The target is a DUF4376 domain-containing protein from the Stutzerimonas stutzeri subgroup.

Target sequence: MDEDRLMIMRNLRYNSLGSIDCEIDHQVFGWIPFTASASDSEPQGRQAYEAAIAGIYGAIAPYDAPQPKTTDIHREKHTAINEACEAAITAGFTSDALGSSHLYASQLDDQLNLTGAVLRGLDMPYACRDEQGVKDFRMHTAEQLRHVGDDFTLYKLQLLQHANALKQQLDAALDDGDLVALESITWEAPQS

Starting minibinder: MSGKRIMVRNGKTVKELTEDELRELFRFFGKQFENSPDLKLRYPELAEGFKKADEQDTIAAKVEYLNRVFEAEGFPEIKLWIEE

The two are predicted to dock like this:
């Protein structure tokens, strides 16, 4: 790691402790949240603080504390959305790859098994439940397994996109101090 | 973790990290959220995730945990994995 690389910072704001919250363009992770502190145990963090105070990255916005109630609701909603998304991803999904609707398990190990089966590219038995809920290992062609994998990929992607959109709405509502908006945003709510 | 490579993707850019570099990143970013109540409030899963990833026993577990955290906090373009 090149210790001499200058941290590029944006969106600087004082926090409640007198340090500076911002984003950095991290060499590995890209733009991510960061706090520059005069008392950072690492030289790189202390250097970032001094550069910010010197005005290298522009003005530092004053500390702007959110209202405690809005911050509590934002935190609770953010957590609830993450939990609901994870629960939905792992609750199983349906696919009609076998010609009729079957339910496929989607816990983490199941996701790995499905990925492995799709990559292997062989005809093989694979576990699923029929419309009566009967679990059995049913023969799938390689093409049918790919279809199941495609269905899961889209299922998961749609859930992740939905969670992201709701969290963006929560952030905007917090920034606006809009308690009504914060309270109205849920996993099942219409997006508006 | 001799012979295994830690890879990270950020969008289209792929980079390799050493095990020590990954550990240093956990410590560096984990500390930042402890020093900012306001960032911790705004990114609660990310703040918790750096702490929890540092506590995992193996590099594979750390990588798995971070991937879940980045997805949850709206950074799905960031992925880590291990190659032989």
């Amino acid at each position: 790691m090149d210790e001499d690389r200058l941290m590029i910072m944006r969106n600087l704001r004082y926090n409640s402790l007198g340090s500076i919250d911002c984003e950095i363009d991290h060499q590995v992770f890209g733009w991510i949240p960061f706090t520059a502190s005069a008392s950072d145990s690492e030289p790189q963090g202390r250097q970032a603080y001094e550069a910010a105070i010197a005005g290298i990255y522009g003005a530092i916005a004053p500390y702007d504390a959110p209202q405690p109630k809005t911050t509590d609701i934002h935190r609770e909603k953010h957590t609830a959305i993450n939990e609901a998304c994870e629960a939905a991803i792992t609750a199983g999904f349906t696919s009609d790859a076998l010609g009729s609707s079957h339910l496929y398990a989607s816990q983490l190990d199941d996701q790995l098994n499905l990925t492995g089966a799709v990559l292997r590219g062989l005809d093989m038995p694979y576990a699923c439940r029929d419309e009566q809920g009967v679990k059995d290992f049913r023969m799938h062609t390689a093409e049918q397994l790919r279809h199941v994998g495609d269905d899961f990929t889209l299922y998961k992607l749609q859930l992740l996109q939905h969670a992201n959109a709701l969290k963006q709405q929560l952030d905007a509502a917090l920034d606006d101090g809009d308690l009504v908006a914060l309270e109205s945003i849920t996993w099942e709510a219409p997006q508006s | 973790m001799s012979g295994k490579r830690i890879m990270v993707r950020n969008g289209k850019t792929v980079k390799e990290l050493t095990e020590d570099e990954l550990r240093e990143l956990f410590r560096f970013f984990g500390k930042q959220f402890e020093n900012s109540p306001d960032l911790k409030l705004r990114y609660p899963e990310l703040a918790e995730g750096f702490k929890k990833a540092d506590e995992q026993d193996t590099i594979a577990a750390k990588v798995e945990y971070l991937n879940r955290v980045f997805e949850a906090e709206g950074f799905p373009e960031i992925k880590l994995w291990i190659e032989e």

Every structure here, and every effect on binding, is predicted by computation rather than measured.

The first variant replaces L with F at binder position 41 and E with D at position 73, and the calculation shows no appreciable preference. In helix 2, L41 lies against the target's P66 and T71, while the bulkier ring keeps only P66. Position 73, in helix 4, makes no lasting contact with either acidic side chain. The starting sequence remains the working design.

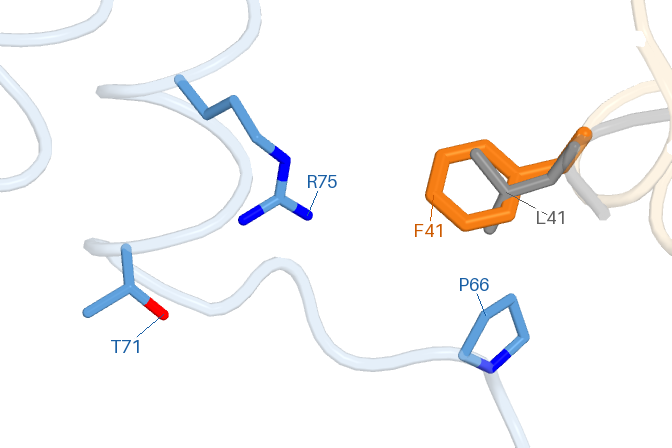
L to F at binder position 41 near target P66, T71 and R75, with the old side chain gray, the new one orange and target residues blue. Each close-up shows one of several predicted models, with close polar atoms joined by dashes; the text counts only contacts that most of the models share.

Pairing K to R at position 40 with the same E to D at position 73 is predicted to strengthen binding. Both replacements preserve charge, and neither position holds a steady contact before or after. The binder's R42 does settle against target P66, so the effect may be an indirect adjustment of helix 2, but the contacts offer little explanation. Both replacements enter the working design.

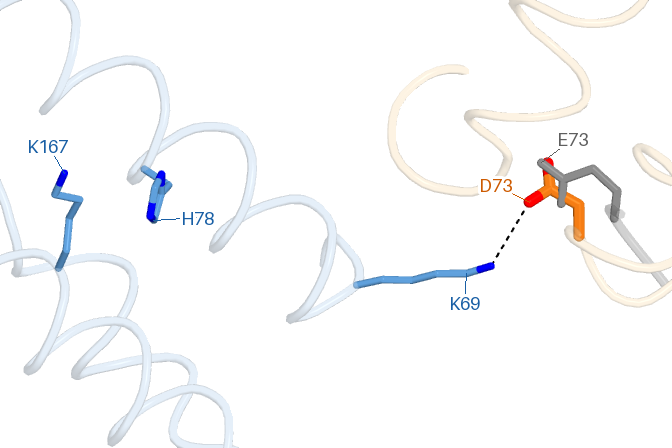
E to D at binder position 73, with target K69, H78 and K167.

With K to N at position 31 and L to V at position 41, the modelled interface improves. L41 only grazes the target's P66 and P68 in the working design, whereas the compact, branched valine rests against both proline rings. Nearby, binder F28 gains contact with target E42, and binder S36 forms a hydrogen bond to target T35. These gains may outweigh a loss in helix 1, where N31 gives up the lysine's hydrogen bond to target S41 and salt bridge to target E42. The pair is carried forward.

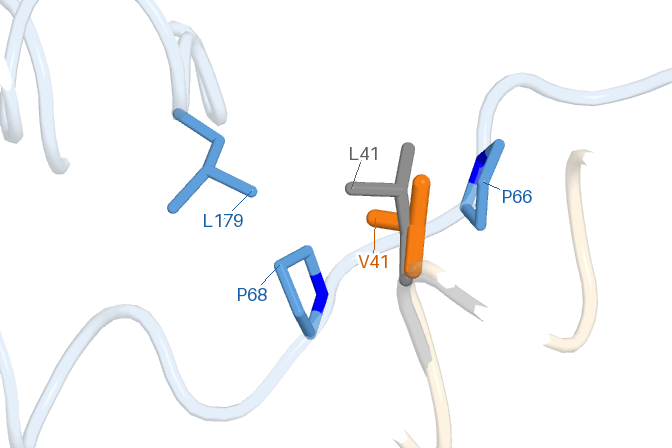
L to V at binder position 41, with target P66, P68 and L179.

The next variant changes D to R at position 38 and L to E at position 46. It is strongly disfavored by the calculation, which finds no reliable bound arrangement. D38, in helix 2, fits against the target's N15 and P66 and forms hydrogen bonds to Y63 and to the backbone and side chain of S16. It also sits near the target's negative D21, which might seem to invite arginine, but a long hydrogen-bond donor is unlikely to replace a short acceptor. Meanwhile, E46 puts a charge where a leucine in helix 3 covered target P33. Either could be responsible, and neither is kept.

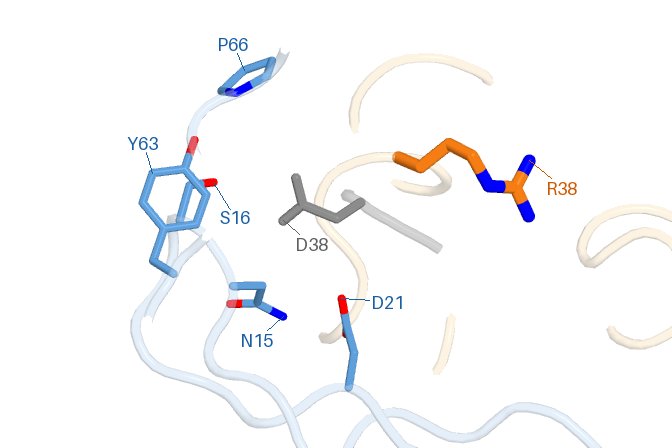
D to R at binder position 38, with target N15, S16, D21, Y63 and P66.

Changing D to W at position 38, F to L at position 50 and F to Y at position 75 is predicted to weaken binding greatly, leaving no trustworthy model of the complex. Tryptophan probably cannot reproduce the aspartate's hydrogen bonds. The other replacements alter nonpolar contacts, shrinking the helix 3 residue that touches target F29 and adding a hydroxyl to the loop residue on target P33. Their shares cannot be separated, and the working design stands.

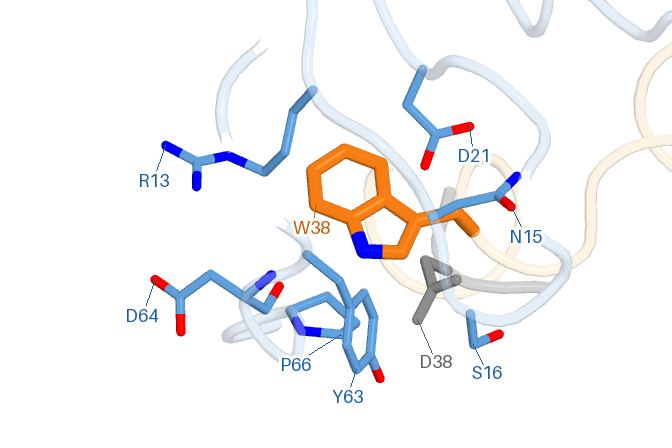
D to W at binder position 38, overlaid on the earlier design's pose, with target residues including N15, S16, D21, Y63 and P66.

A variant with F to M at position 29, N back to K at position 31 and Y to K at position 65 is favored by the calculation. The binder's phenylalanine in helix 1 touched target H26, F29 and I32, while the flexible methionine lies on I32 and P33. The restored K31 forms salt bridges to target D40 and E42 and a hydrogen bond to S41, a natural match for this acidic loop. Position 65, in helix 4, stays out of contact. Binder S36 picks up a hydrogen bond to target N15, although contacts with target V28 are lost. The lysine at 31 is a plausible contributor, but it is not tested alone. All three replacements join the working design.

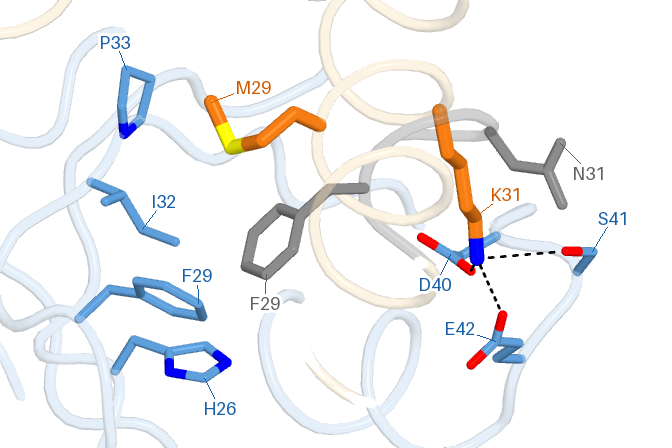
F to M at binder position 29 and N to K at 31, with target H26, F29, I32, P33, D40, S41 and E42.

When F to E at position 28 accompanies D to F at position 38 and L to E at position 46, the modelled interface deteriorates severely and no convincing pose emerges. F28, in helix 1, had covered the target's I24, I32 and F34, a hydrophobic surface poorly suited to a carboxylate. E46 poses the same problem at target P33, while F38 removes the polar group that held target S16 and Y63. Each works against the local chemistry, and the variant is dropped.

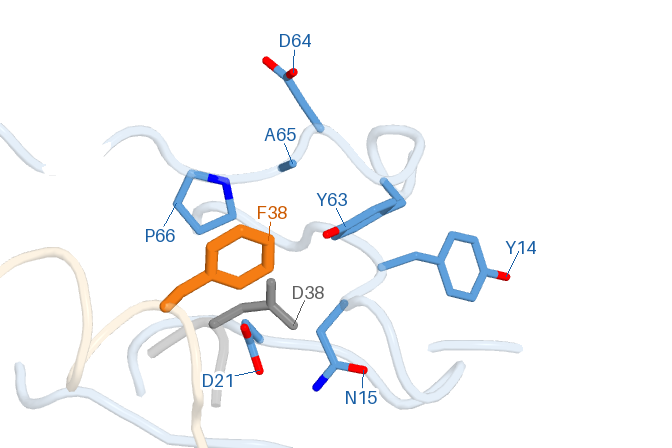
D to F at binder position 38, overlaid on the earlier design's pose, with target residues including N15, D21, Y63 and P66.

Another variant takes M back to F at position 29, R to Y at position 42 and D back to E at position 73. The calculation disfavors it by a wide margin. The ring at 29 touches target F29 and I32 but loses P33, and binder F75 loses both W31 and P33. On the other hand, Y42 in helix 2 reaches target P66 and ends a repulsion with target R13, contacts with target V28 return, and position 73 remains unengaged. Poorer coverage of P33 may matter, but earlier working designs contained both restored residues, and the contacts do not fully explain so large a drop. The replacements are discarded.

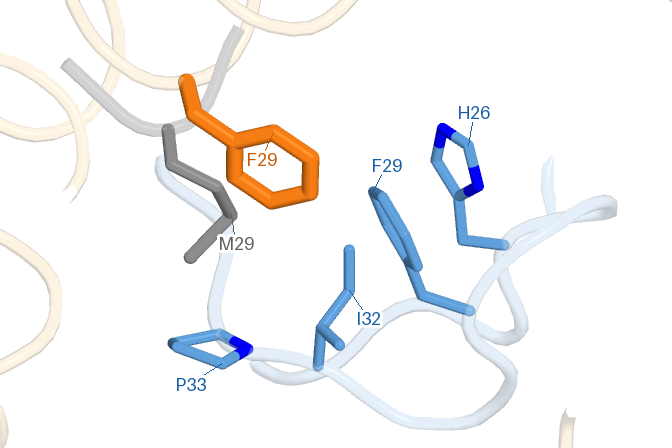
M to F at binder position 29, with target H26, F29, I32 and P33.

Replacing S with N at position 36, V with E at position 41 and Y with H at position 43 is predicted to weaken binding sharply, with no dependable placement of the binder. S36, in the loop after helix 1, forms hydrogen bonds to target N15 and D21 while tucked against T35, so there may be little room for asparagine. Glutamate brings a charge to the prolines that V41 covered. Histidine shortens the loop residue that touched target P33 and hydrogen-bonded to E23. None is retained.

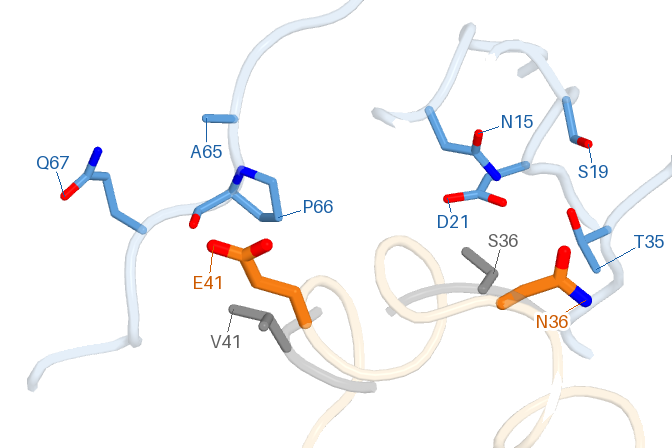
S to N at binder position 36 and V to E at 41, overlaid on the earlier design's pose, with target residues including N15, D21, T35 and P66.

The modelled interface improves with N to S at position 10, R to T at position 42 and V to L at position 63, taken together. In strand 1, the smaller serine shifts a hydrogen bond from the backbone of target V28 to that of F29. The binder's V8 and L17 regain target V28, and its F70 meets target F29. Neutral T42 only brushes target P66 and K69, but it removes the positive charge near target R13. Position 63, in helix 4, has no steady contact either way. A closer fit around the target's V28 and F29 may explain the gain, perhaps helped by reduced repulsion. This becomes the working design.

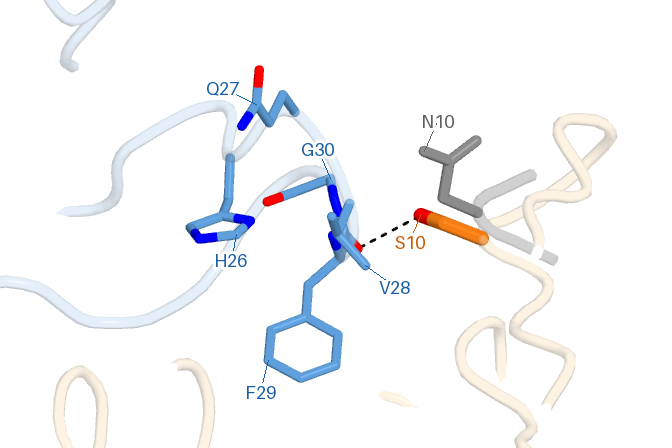
N to S at binder position 10, with target H26, Q27, V28, F29 and G30.

E to K at position 45 and D to W at position 73 are together heavily disfavored, and the calculation cannot settle on a complex. Both original residues lie near the target's negative D72, so removing their charges might look helpful. However, E45 in helix 3 also forms a salt bridge to target R75, which lysine would be expected to repel. The bulky W73 may add a problem of fit. The working design is unchanged.

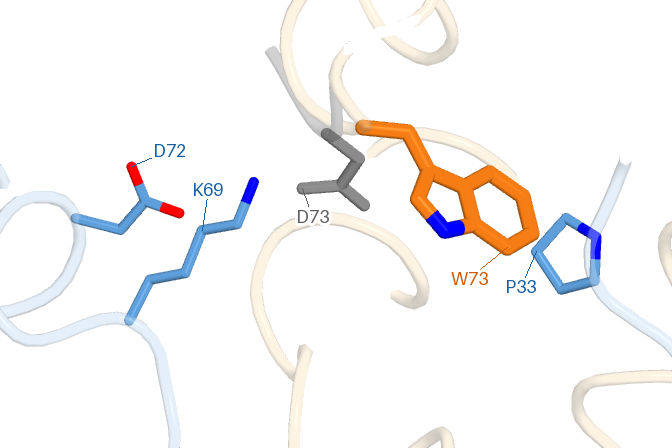
D to W at binder position 73, overlaid on the earlier design's pose, with target P33, K69 and D72.

For K to Q at position 15, L to I at position 25 and K to Y at position 31, the prediction is much weaker binding. Q15 in strand 2 preserves the hydrogen bond to the backbone of target Q27, and I25 in helix 1 keeps target V28 and F29 while adding H26. Y31, however, loses the lysine's links to target D40, S41 and E42. Binder F28 shifts off target I24, and binder S36 loses its hydrogen bonds to target N15 and D21. Since an earlier variant improved despite losing K31, this wider displacement may matter more than the missing charge alone. The variant is set aside.

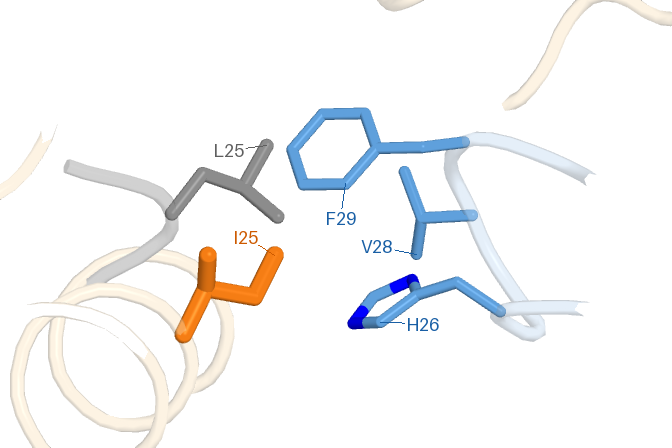
L to I at binder position 25, with target H26, V28 and F29.

Combining F to M at position 28, S to H at position 36 and F to Y at position 70 makes the modelled interface deteriorate badly, to the point that no pose is credible. Methionine removes the ring lying on target I24, H26 and F34. Histidine probably crowds the serine's site beside target N15 and D21, and Y70 adds a polar group where helix 4 meets target F29. None of these is adopted.

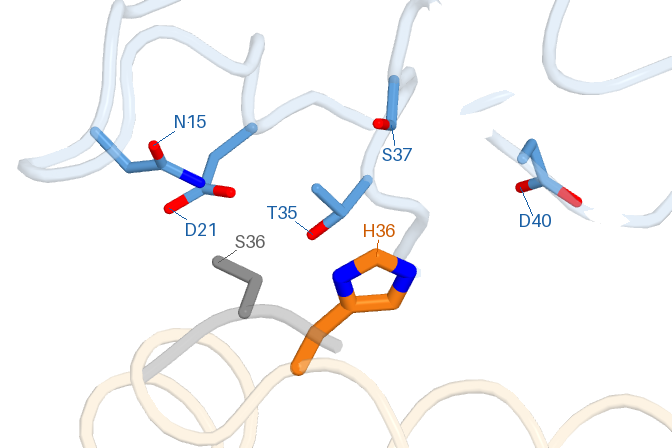
S to H at binder position 36, overlaid on the earlier design's pose, with target N15, D21, T35, S37 and D40.

F to M at position 28 returns alongside L to G at position 39, and binding is predicted to weaken substantially. M28 merely skims target H26 and I32. In helix 2, L39 had spanned target D21, P33, F34 and T35, whereas glycine hardly reaches D21 and may also loosen the helix. The hydrogen bonds from binder K31 to target S41 and from binder S36 to target N15 disappear too. The lost hydrophobic bulk is a likely cause, and the working design keeps both original residues.

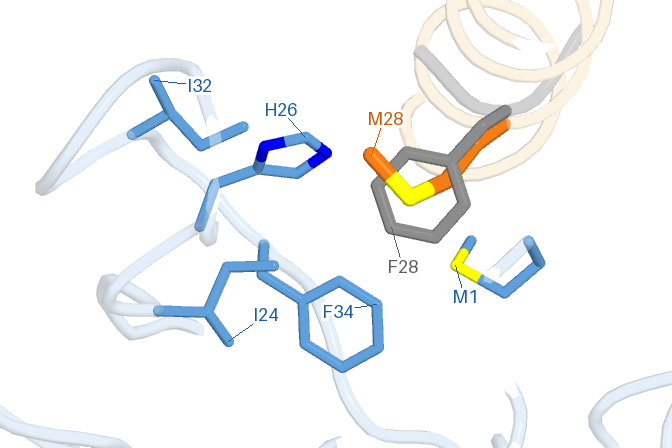
F to M at binder position 28, with target M1, I24, H26, I32 and F34.

A variant with F to M at position 28, F to W at position 75 and I to M at position 78 is strongly disfavored by the calculation. W75 adds target I32 to its contacts with W31 and P33, and M78 in strand 3 stays on target F29. But M28 touches H26 and I32 without covering I24 or F34, and the binder's V8 and S10 lose their packing against the target's V28 and F29 loop. Every variant with M28 fares poorly, which suggests that the ring matters, though it is never replaced alone. This variant is also left behind.

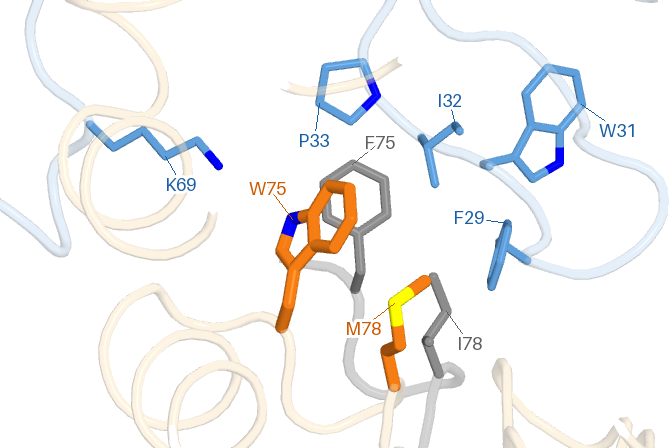
F to W at binder position 75 and I to M at 78, with target F29, W31, I32, P33 and K69.

The best design overall is the working design that took on S10, T42 and L63. It also carries M29, R40, V41, K65 and D73, with position 31 back at its original lysine, and the calculation favors it far above the start, with a confidently modelled interface.

Final sequence: MSGKRIMVRSGKTVKELTEDELRELFRFMGKQFENSPDLRVTYPELAEGFKKADEQDTIAAKLEKLNRVFEADGFPEIKLWIEE

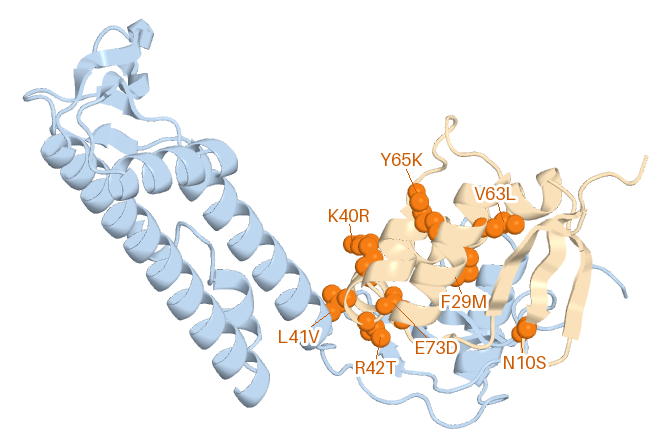
The whole final complex, with the target pale blue, the binder pale orange and side chains that differ from the start shown as orange spheres.

The predictions favor a binder that covers the target's hydrophobic stretch from I24 to F34, although the combined replacements leave individual contributions uncertain. That means a phenylalanine at binder position 28 over target I24 and F34, methionine at 29 on I32, and leucine at 39 across P33 and F34. Binder F33, Y43, L46 and F75 surround target P33. Binder V8, L17, L25, F70 and I78 enclose the loop bearing target V28 and F29, with a small serine at 10 bonding to its backbone. A compact valine at 41 suits target P66 and P68.

Around this packing, the predictions favor short polar side chains: serine at 36 for target N15 and D21, and aspartate at 38 for target S16 and Y63. Binder R27 and K31 supply positive charge to the target's acidic loop at D40 and E42, and binder E45 pairs with target R75. The calculation disfavors variants that enlarge 36 or 38, remove the ring at 28 or the side chain at 39, or put acidic residues on the nonpolar contacts at 28, 41 and 46. It also cautions against reversing a charge to relieve a nearby repulsion when that residue already holds hydrogen bonds or a salt bridge.